Researcher: A valine in a loop, with glutamates and lysines nearby, marks this site on a repeat protein from Anaerostipes. The binder is a helical minibinder of 89 residues.

The target, possibly one domain of the protein, is: MSFNPNGGDFTPKTQTVPGGKCAVEPKEPKRKSYIFEGWYYKDENGKEQKWDFETPVHADISLKAAWKKDAGEVNGTAQKENNKIKKKETGDYS

The starting binder is: NAHLLAFISLAKLVMAKGLSASTLMMPYKILRRIYLMFKERAKKTKDKNFLRTFARAKNSYGDFQNYVQDVVQADIKAKAAAKKKKNNQ

Predicted structure:
Amino acid sequence: MSFNPNGGDFTPKTQTVPGGKCAVEPKEPKRKSYIFEGWYYKDENGKEQKWDFETPVHADISLKAAWKKDAGEVNGTAQKENNKIKKKETGDYS
Amino acid sequence: NAHLLAFISLAKLVMAKGLSASTLMMPYKILRRIYLMFKERAKKTKDKNFLRTFARAKNSYGDFQNYVQDVVQADIKAKAAAKKKKNNQ
């Protein structure tokens, strides 16, 4: 079982896991301004699935860290008011 | 925050016991469940004292995760080496 930190600050060591046993969840990597959302793999249909470390391992698996941008977007990006004369109503009615 | 401090102490105690890979798995599962409970609480709380102590607990849990992984991987490697020697006889 191998781990791709996908931008995280370190790569967890590869684990050898006997068939039918569980891997040990490694120390979580960090990525500035991101929230770690778990380790993911592609299933037989190519879909991304979150790995559950309580699941027995039966094949070689490559996991990839998933990251979500830390929420700081609220209104911080919305430039407003002053530049948006939108209240057209103020301009036109008597 | 006595519960977080107790968690940190318990993780260190388990590491000091020198348990075999097989015996270590149950304490590992229990501590993992407890840690996840504190992690969820840390997402919802504004208590600065709790969050500060949780940061310490997170670091200690990381050390515990590394310890468990090292014990388990060393056991797997030792068993694989022993099997290879038998095949060469």

How do they meet?

Modeller: Every structure and outcome here is predicted, and none is measured. That valine is the target's Val24, contacted by Tyr28 on the binder's second helix and by Val68, Gln69 and Val72 on its third. Around it, basic binder residues pair with target glutamates, and glutamines hydrogen-bond to the target's backbone. Each step makes replacements in the template, the best binder so far, and is judged against it.

Researcher: What comes of Lys58 to Arg, Asn66 to Glu and Val72 to Leu, all on the third helix?

Modeller: Predicted binding is reduced. Arg58 keeps the salt bridge to target Glu28 but lies against target Lys30, a like charge. Leu72 largely loses valine's contact with target Val24, while position 66 still only grazes target Lys27. Repulsion or poorer packing could be responsible.

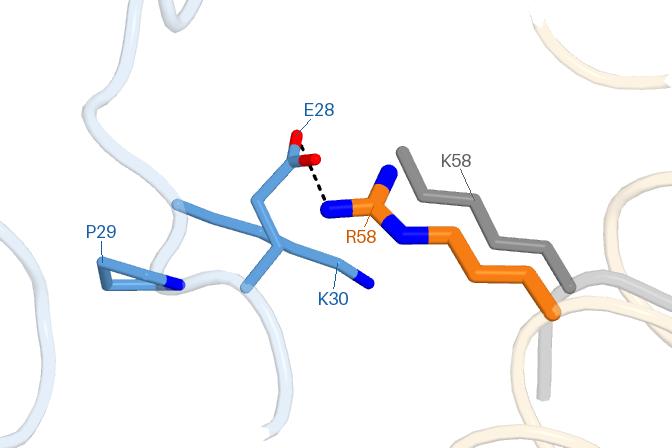
Lys58 to Arg, with the old side chain gray, the new one orange, and target Glu28, Pro29 and Lys30 blue. Throughout, dashed lines are the polar contacts of just the one model drawn; the discussion ignores those that don't recur across predictions.

Researcher: And Arg32 to Tyr, on the second helix?

Modeller: It is predicted to be tolerated, without displacing the template. Salt bridges to target Glu25 and Glu54 give way to a hydrogen bond with Glu25 and ring contacts with both glutamates and target Phe53, apparently an even trade.

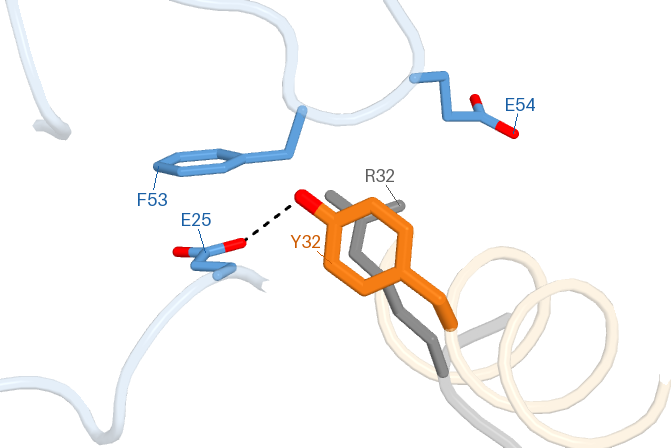
Arg32 to Tyr beside target Glu25, Phe53 and Glu54.

Researcher: What about Gln65 to Asn with Val72 to Ile, on the third helix?

Modeller: The pair is computed to be unfavorable. Gln65 hydrogen-bonds to the backbone of target Glu25 and Pro26, whereas the shorter asparagine reaches only Glu25. Ile72, like leucine, scarcely meets target Val24, so a larger side chain need not pack better.

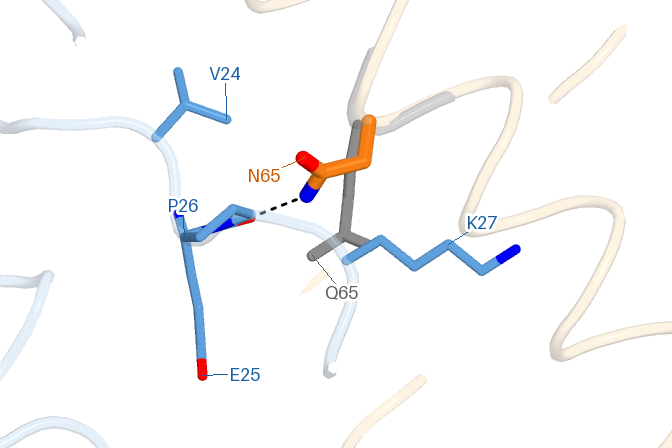
Gln65 to Asn near target Val24 through Lys27, with the old binder laid onto the new pose.

Researcher: Suppose a step combines Lys39 to Pro, Gln73 to Leu and Ile76 to Met.

Modeller: Predicted binding is greatly reduced. Position 39 loses its salt bridge to target Glu28, and proline may also distort the second helix. On the third, Leu73 gives up glutamine's contact with target Gln15 and its hydrogen bond to the Thr16 backbone. Met76 keeps target Thr16 but loses Pro18, and binder Gln69 no longer rests on target Gln15. No single loss can take the blame.

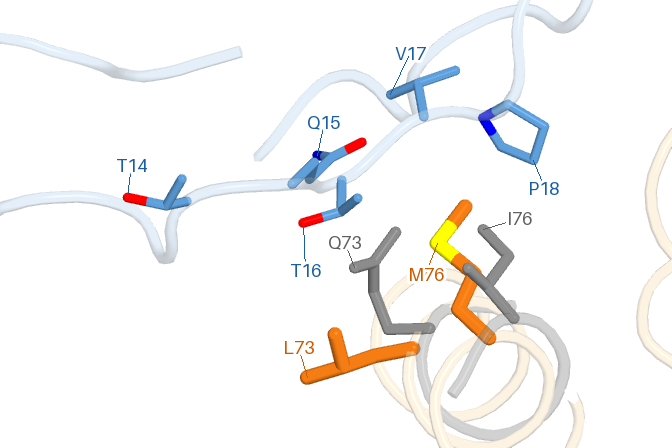
Ile76 to Met and Gln73 to Leu along target Thr14 through Pro18.

Researcher: How does Gln65 to His fare alone?

Modeller: It is predicted to be severely damaging. The binder can no longer be placed reliably, so its new contacts are unknown. The rigid ring probably cannot reproduce glutamine's hydrogen bonds to the target backbone.

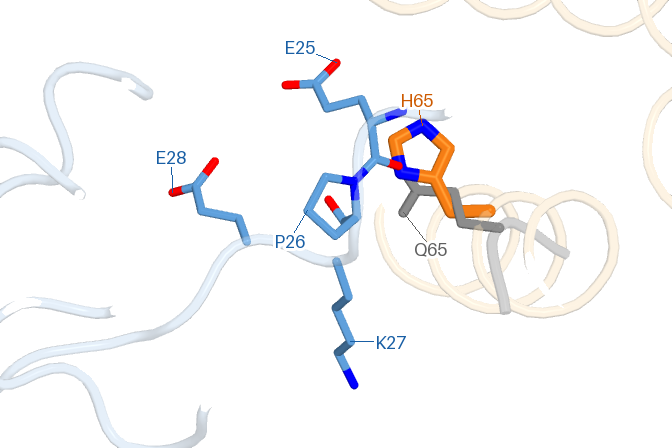
Gln65 to His with target Glu25 through Glu28.

Researcher: What follows from Lys58 to Tyr and Gln73 to Asn?

Modeller: This step is computed to be unfavorable. Tyr58 lies against target Glu28 and Lys30 and bonds to the Glu28 backbone, but the salt bridge is gone. Asn73 has no lasting hold on target Gln15 or Thr16. The ring's new contacts seem not to repay the lost charge and reach.

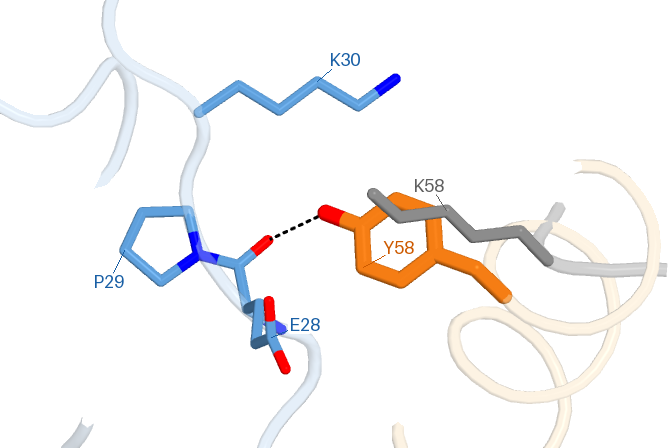
Lys58 to Tyr beside target Glu28, Pro29 and Lys30.

Researcher: On the second helix, what about Tyr28 to Asp with Arg32 to Phe?

Modeller: Predicted binding is sharply reduced, and the binder's placement becomes uncertain. In the template, Tyr28 covers target Val24 and bonds to the Glu25 backbone, while Arg32 pairs with target Glu25 and Glu54. Since tyrosine is tolerated at 32, I suspect the aspartate, which removes a ring and adds negative charge near glutamates, but it is not tested alone.

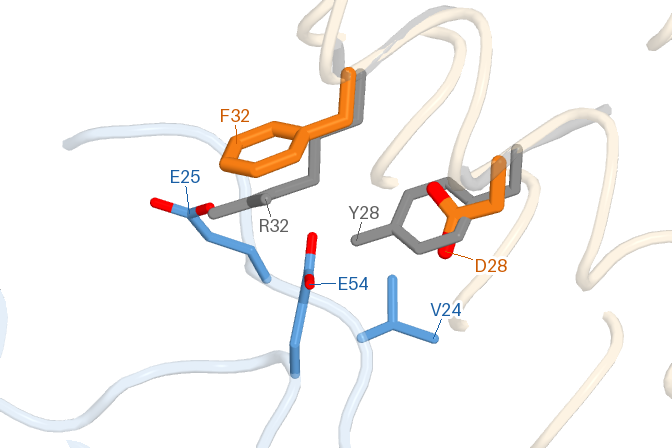
Arg32 to Phe and Tyr28 to Asp, laid onto the earlier pose, with target Val24, Glu25 and Glu54.

Researcher: And Gly62 to Phe with Asn66 to Ala, on the third helix?

Modeller: Together they are predicted to be damaging. Both original residues only brush target Lys27. Phe62 now settles against it, and Ala66 has no persistent partner. These contacts do not explain the decline.

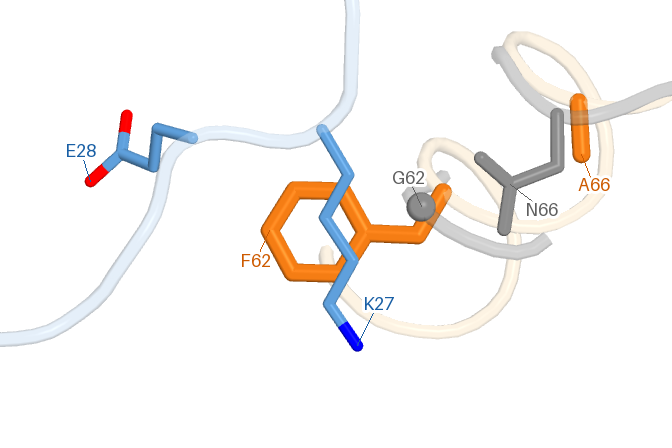
Gly62 to Phe and Asn66 to Ala near target Lys27 and Glu28.

Researcher: What do Gln73 to Tyr and Ile76 to Leu do?

Modeller: They are computed to be strongly unfavorable. Tyr73 loses target Gln15 and Thr16, and Leu76 retains Pro18 but not Thr16. Binder Gln69 also comes off target Gln15, while binder Lys79 approaches the like charge of target Lys21. The grip on this stretch of loop appears to loosen as a whole.

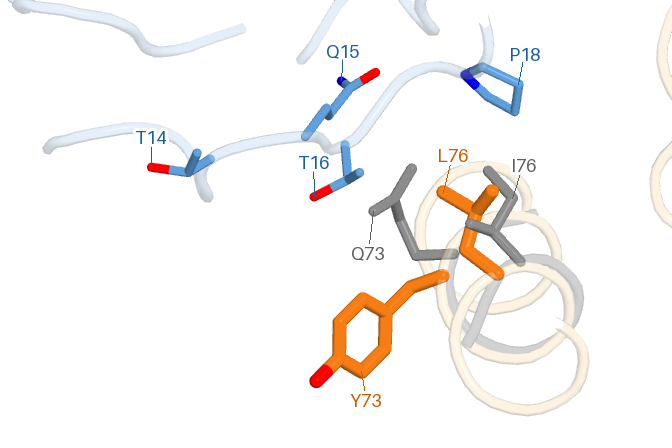
Ile76 to Leu and Gln73 to Tyr with target Thr14, Gln15, Thr16 and Pro18.

Researcher: How about Lys39 to Gln and Gly62 to Gln?

Modeller: Predicted binding is essentially unchanged, so the template stays. Gln39 only skims target Glu28, where lysine forms a salt bridge, and Gln62 gains contact with target Lys27. The effects may cancel, or both may be small.

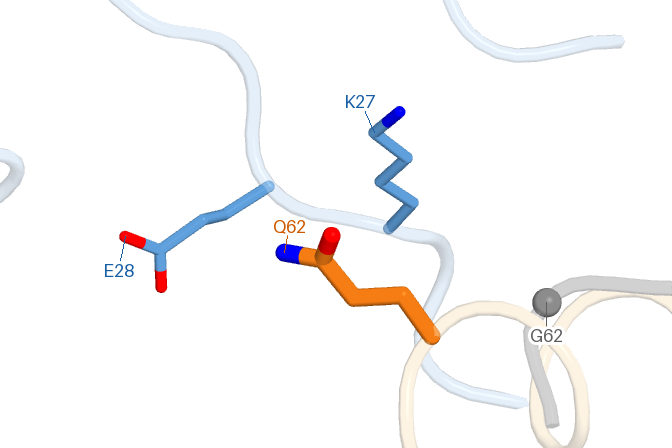
Gly62 to Gln beside target Lys27 and Glu28.

Researcher: What happens with Gln65 to Arg?

Modeller: The replacement is predicted to be highly damaging, and no dependable arrangement of the complex emerges. Despite the target's nearby glutamates, a long, charged side chain seems a poor substitute for an amide fitted against the backbone.

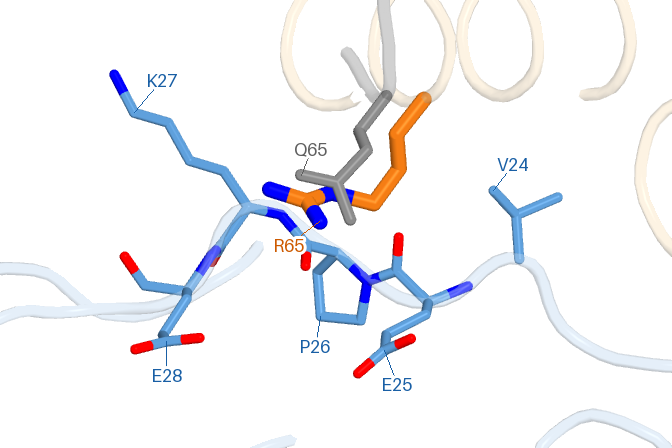
Gln65 to Arg with target Val24 through Glu28.

Researcher: And Gln65 to Asn by itself?

Modeller: Predicted binding is reduced. The bond to the backbone of target Glu25 survives, and the one to Pro26 is again lost. Asparagine has the same amide on a chain one carbon shorter, which suggests that reach matters. The starting binder is still the template.

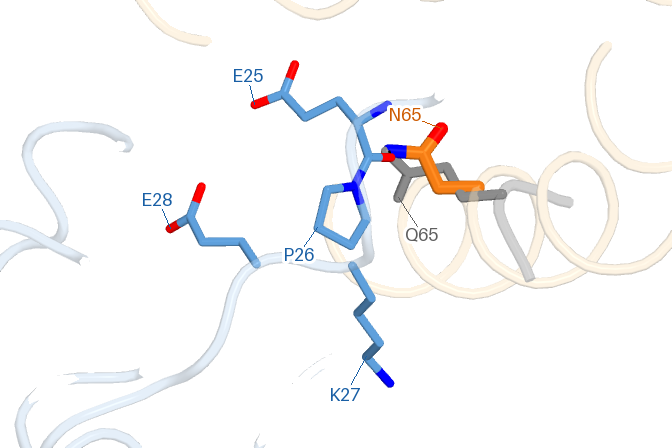
Gln65 to Asn beside target Glu25 through Glu28.

Researcher: What about Gln69 to Ile, a turn further along that helix?

Modeller: It is computed to be favorable, and this design becomes the template. Isoleucine gives up a hydrogen bond to the backbone of target Lys13, keeps contact with target Gln15 and Val24, and adds Pro26. Covering this largely nonpolar patch is probably worth more than the lost bond.

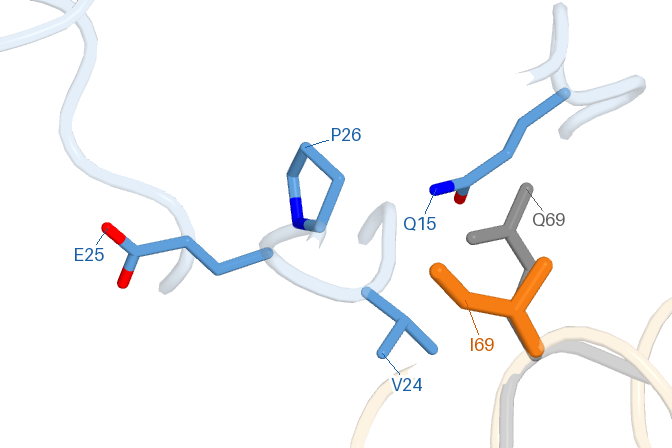
Gln69 to Ile near target Gln15, Val24, Glu25 and Pro26, with the old binder laid onto the new pose.

Researcher: From there, what of Gly18 to Lys, in a binder loop, with Ile69 to Val?

Modeller: Predicted binding is improved, and both replacements carry forward. Val69 holds target Gln15 and Val24 but loses Pro26, and position 18 has no stable target contact before or after. The contacts leave the gain unexplained.

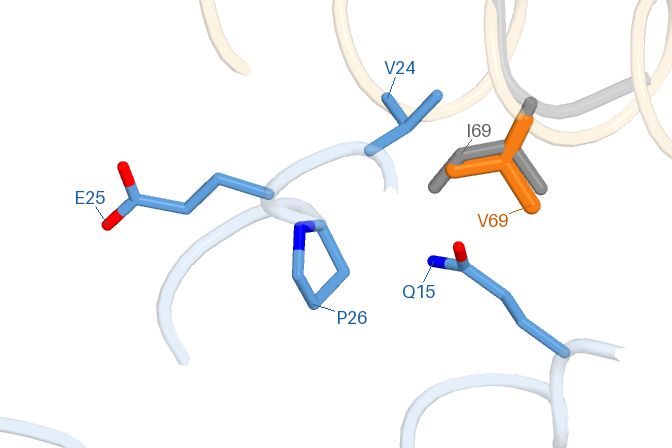
Ile69 to Val with target Gln15, Val24, Glu25 and Pro26.

Researcher: And Thr23 to Glu and Pro27 to Arg on the second helix, together with Val69 to Ile?

Modeller: This step is predicted to be advantageous and gives the new template. Ile69 regains target Pro26. Neither 23 nor 27 engages the target before or after, but binder Met25 now rests against target Cys22 and Val24, while binder Gln65 loses contact with target Lys27. Removing proline may steady the helix, though no replacement is isolated here.

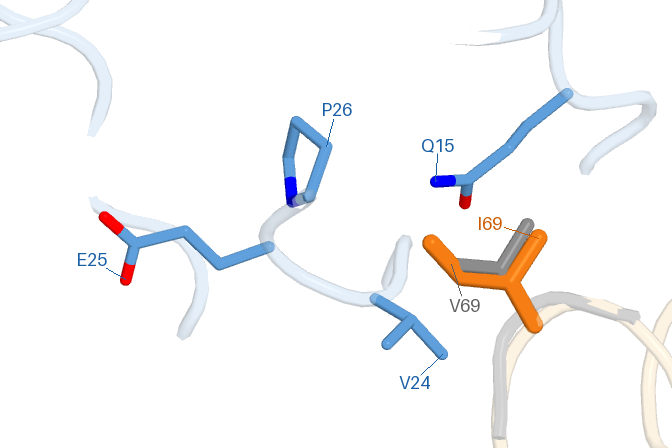
Val69 to Ile with target Gln15, Val24, Glu25 and Pro26.

Researcher: What about Ala11 to Leu on the first helix, with Lys83 to Ala and Lys84 to Ala on the third?

Modeller: They are computed to be about neutral and are not kept. None of these positions makes lasting contact with the target in either form, which may be why.

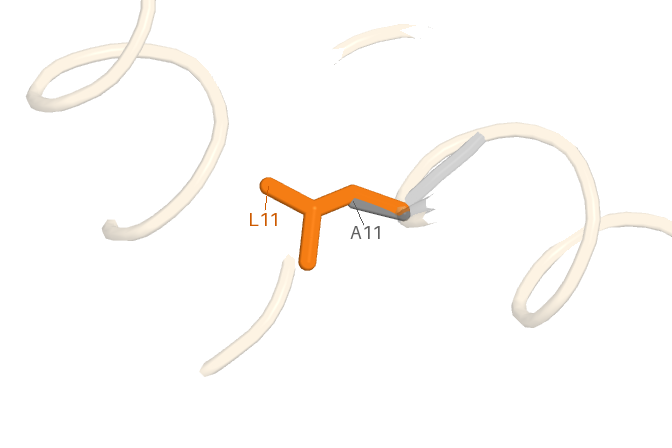
Ala11 to Leu, with the old binder laid onto the new pose and no target residue near enough to draw.

Researcher: And Asn88 to Gln, at the end of the third helix?

Modeller: Predicted binding is about unchanged, and the template stands. Neither amide has a regular partner on the target.

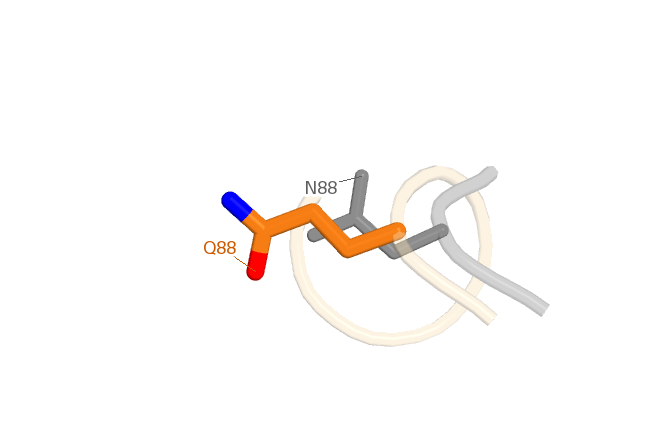
Asn88 to Gln, with no target residue close enough to show.

Researcher: Which design comes out best overall?

Modeller: The one carrying Gly18 to Lys, Thr23 to Glu, Pro27 to Arg and Gln69 to Ile. Its predicted binding is greatly improved over the start, and its interface is modelled with confidence.

Its sequence is: NAHLLAFISLAKLVMAKKLSASELMMRYKILRRIYLMFKERAKKTKDKNFLRTFARAKNSYGDFQNYVIDVVQADIKAKAAAKKKKNNQ

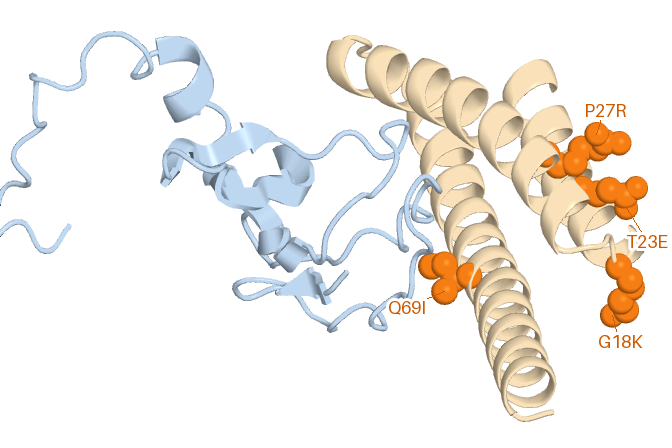
The whole final complex, with the target pale blue, the binder pale orange, and side chains that differ from the start as orange spheres.

Researcher: So what does this target want from a binder?

Modeller: The predictions favor nonpolar cover around target Val24, supplied by binder Met25, Tyr28, Val68 and a branched residue, isoleucine or valine, at 69. They favor glutamine at 65, reaching the backbone of target Glu25 and Pro26, over asparagine, histidine or arginine. They also favor keeping binder Val72, Gln73 against target Gln15 and Thr16, and Ile76 against Thr16 and Pro18, though that evidence comes from combined replacements.

Complementary charges surround these contacts in the best model: binder Arg32 meets target Glu25 and Glu54, Arg33 meets Glu54, Lys39 and Lys58 meet Glu28, and Asp70 meets Lys13. Positions 32 and 39 appear to allow some uncharged substitutes. With the same caution about combined steps, the predictions argue against aspartate at 28, extra bulk at 72 and proline within the second helix. Above all, they favor preserving the hydrogen bonds to the target's backbone at Glu25 and Pro26 while covering the nonpolar surface beside them.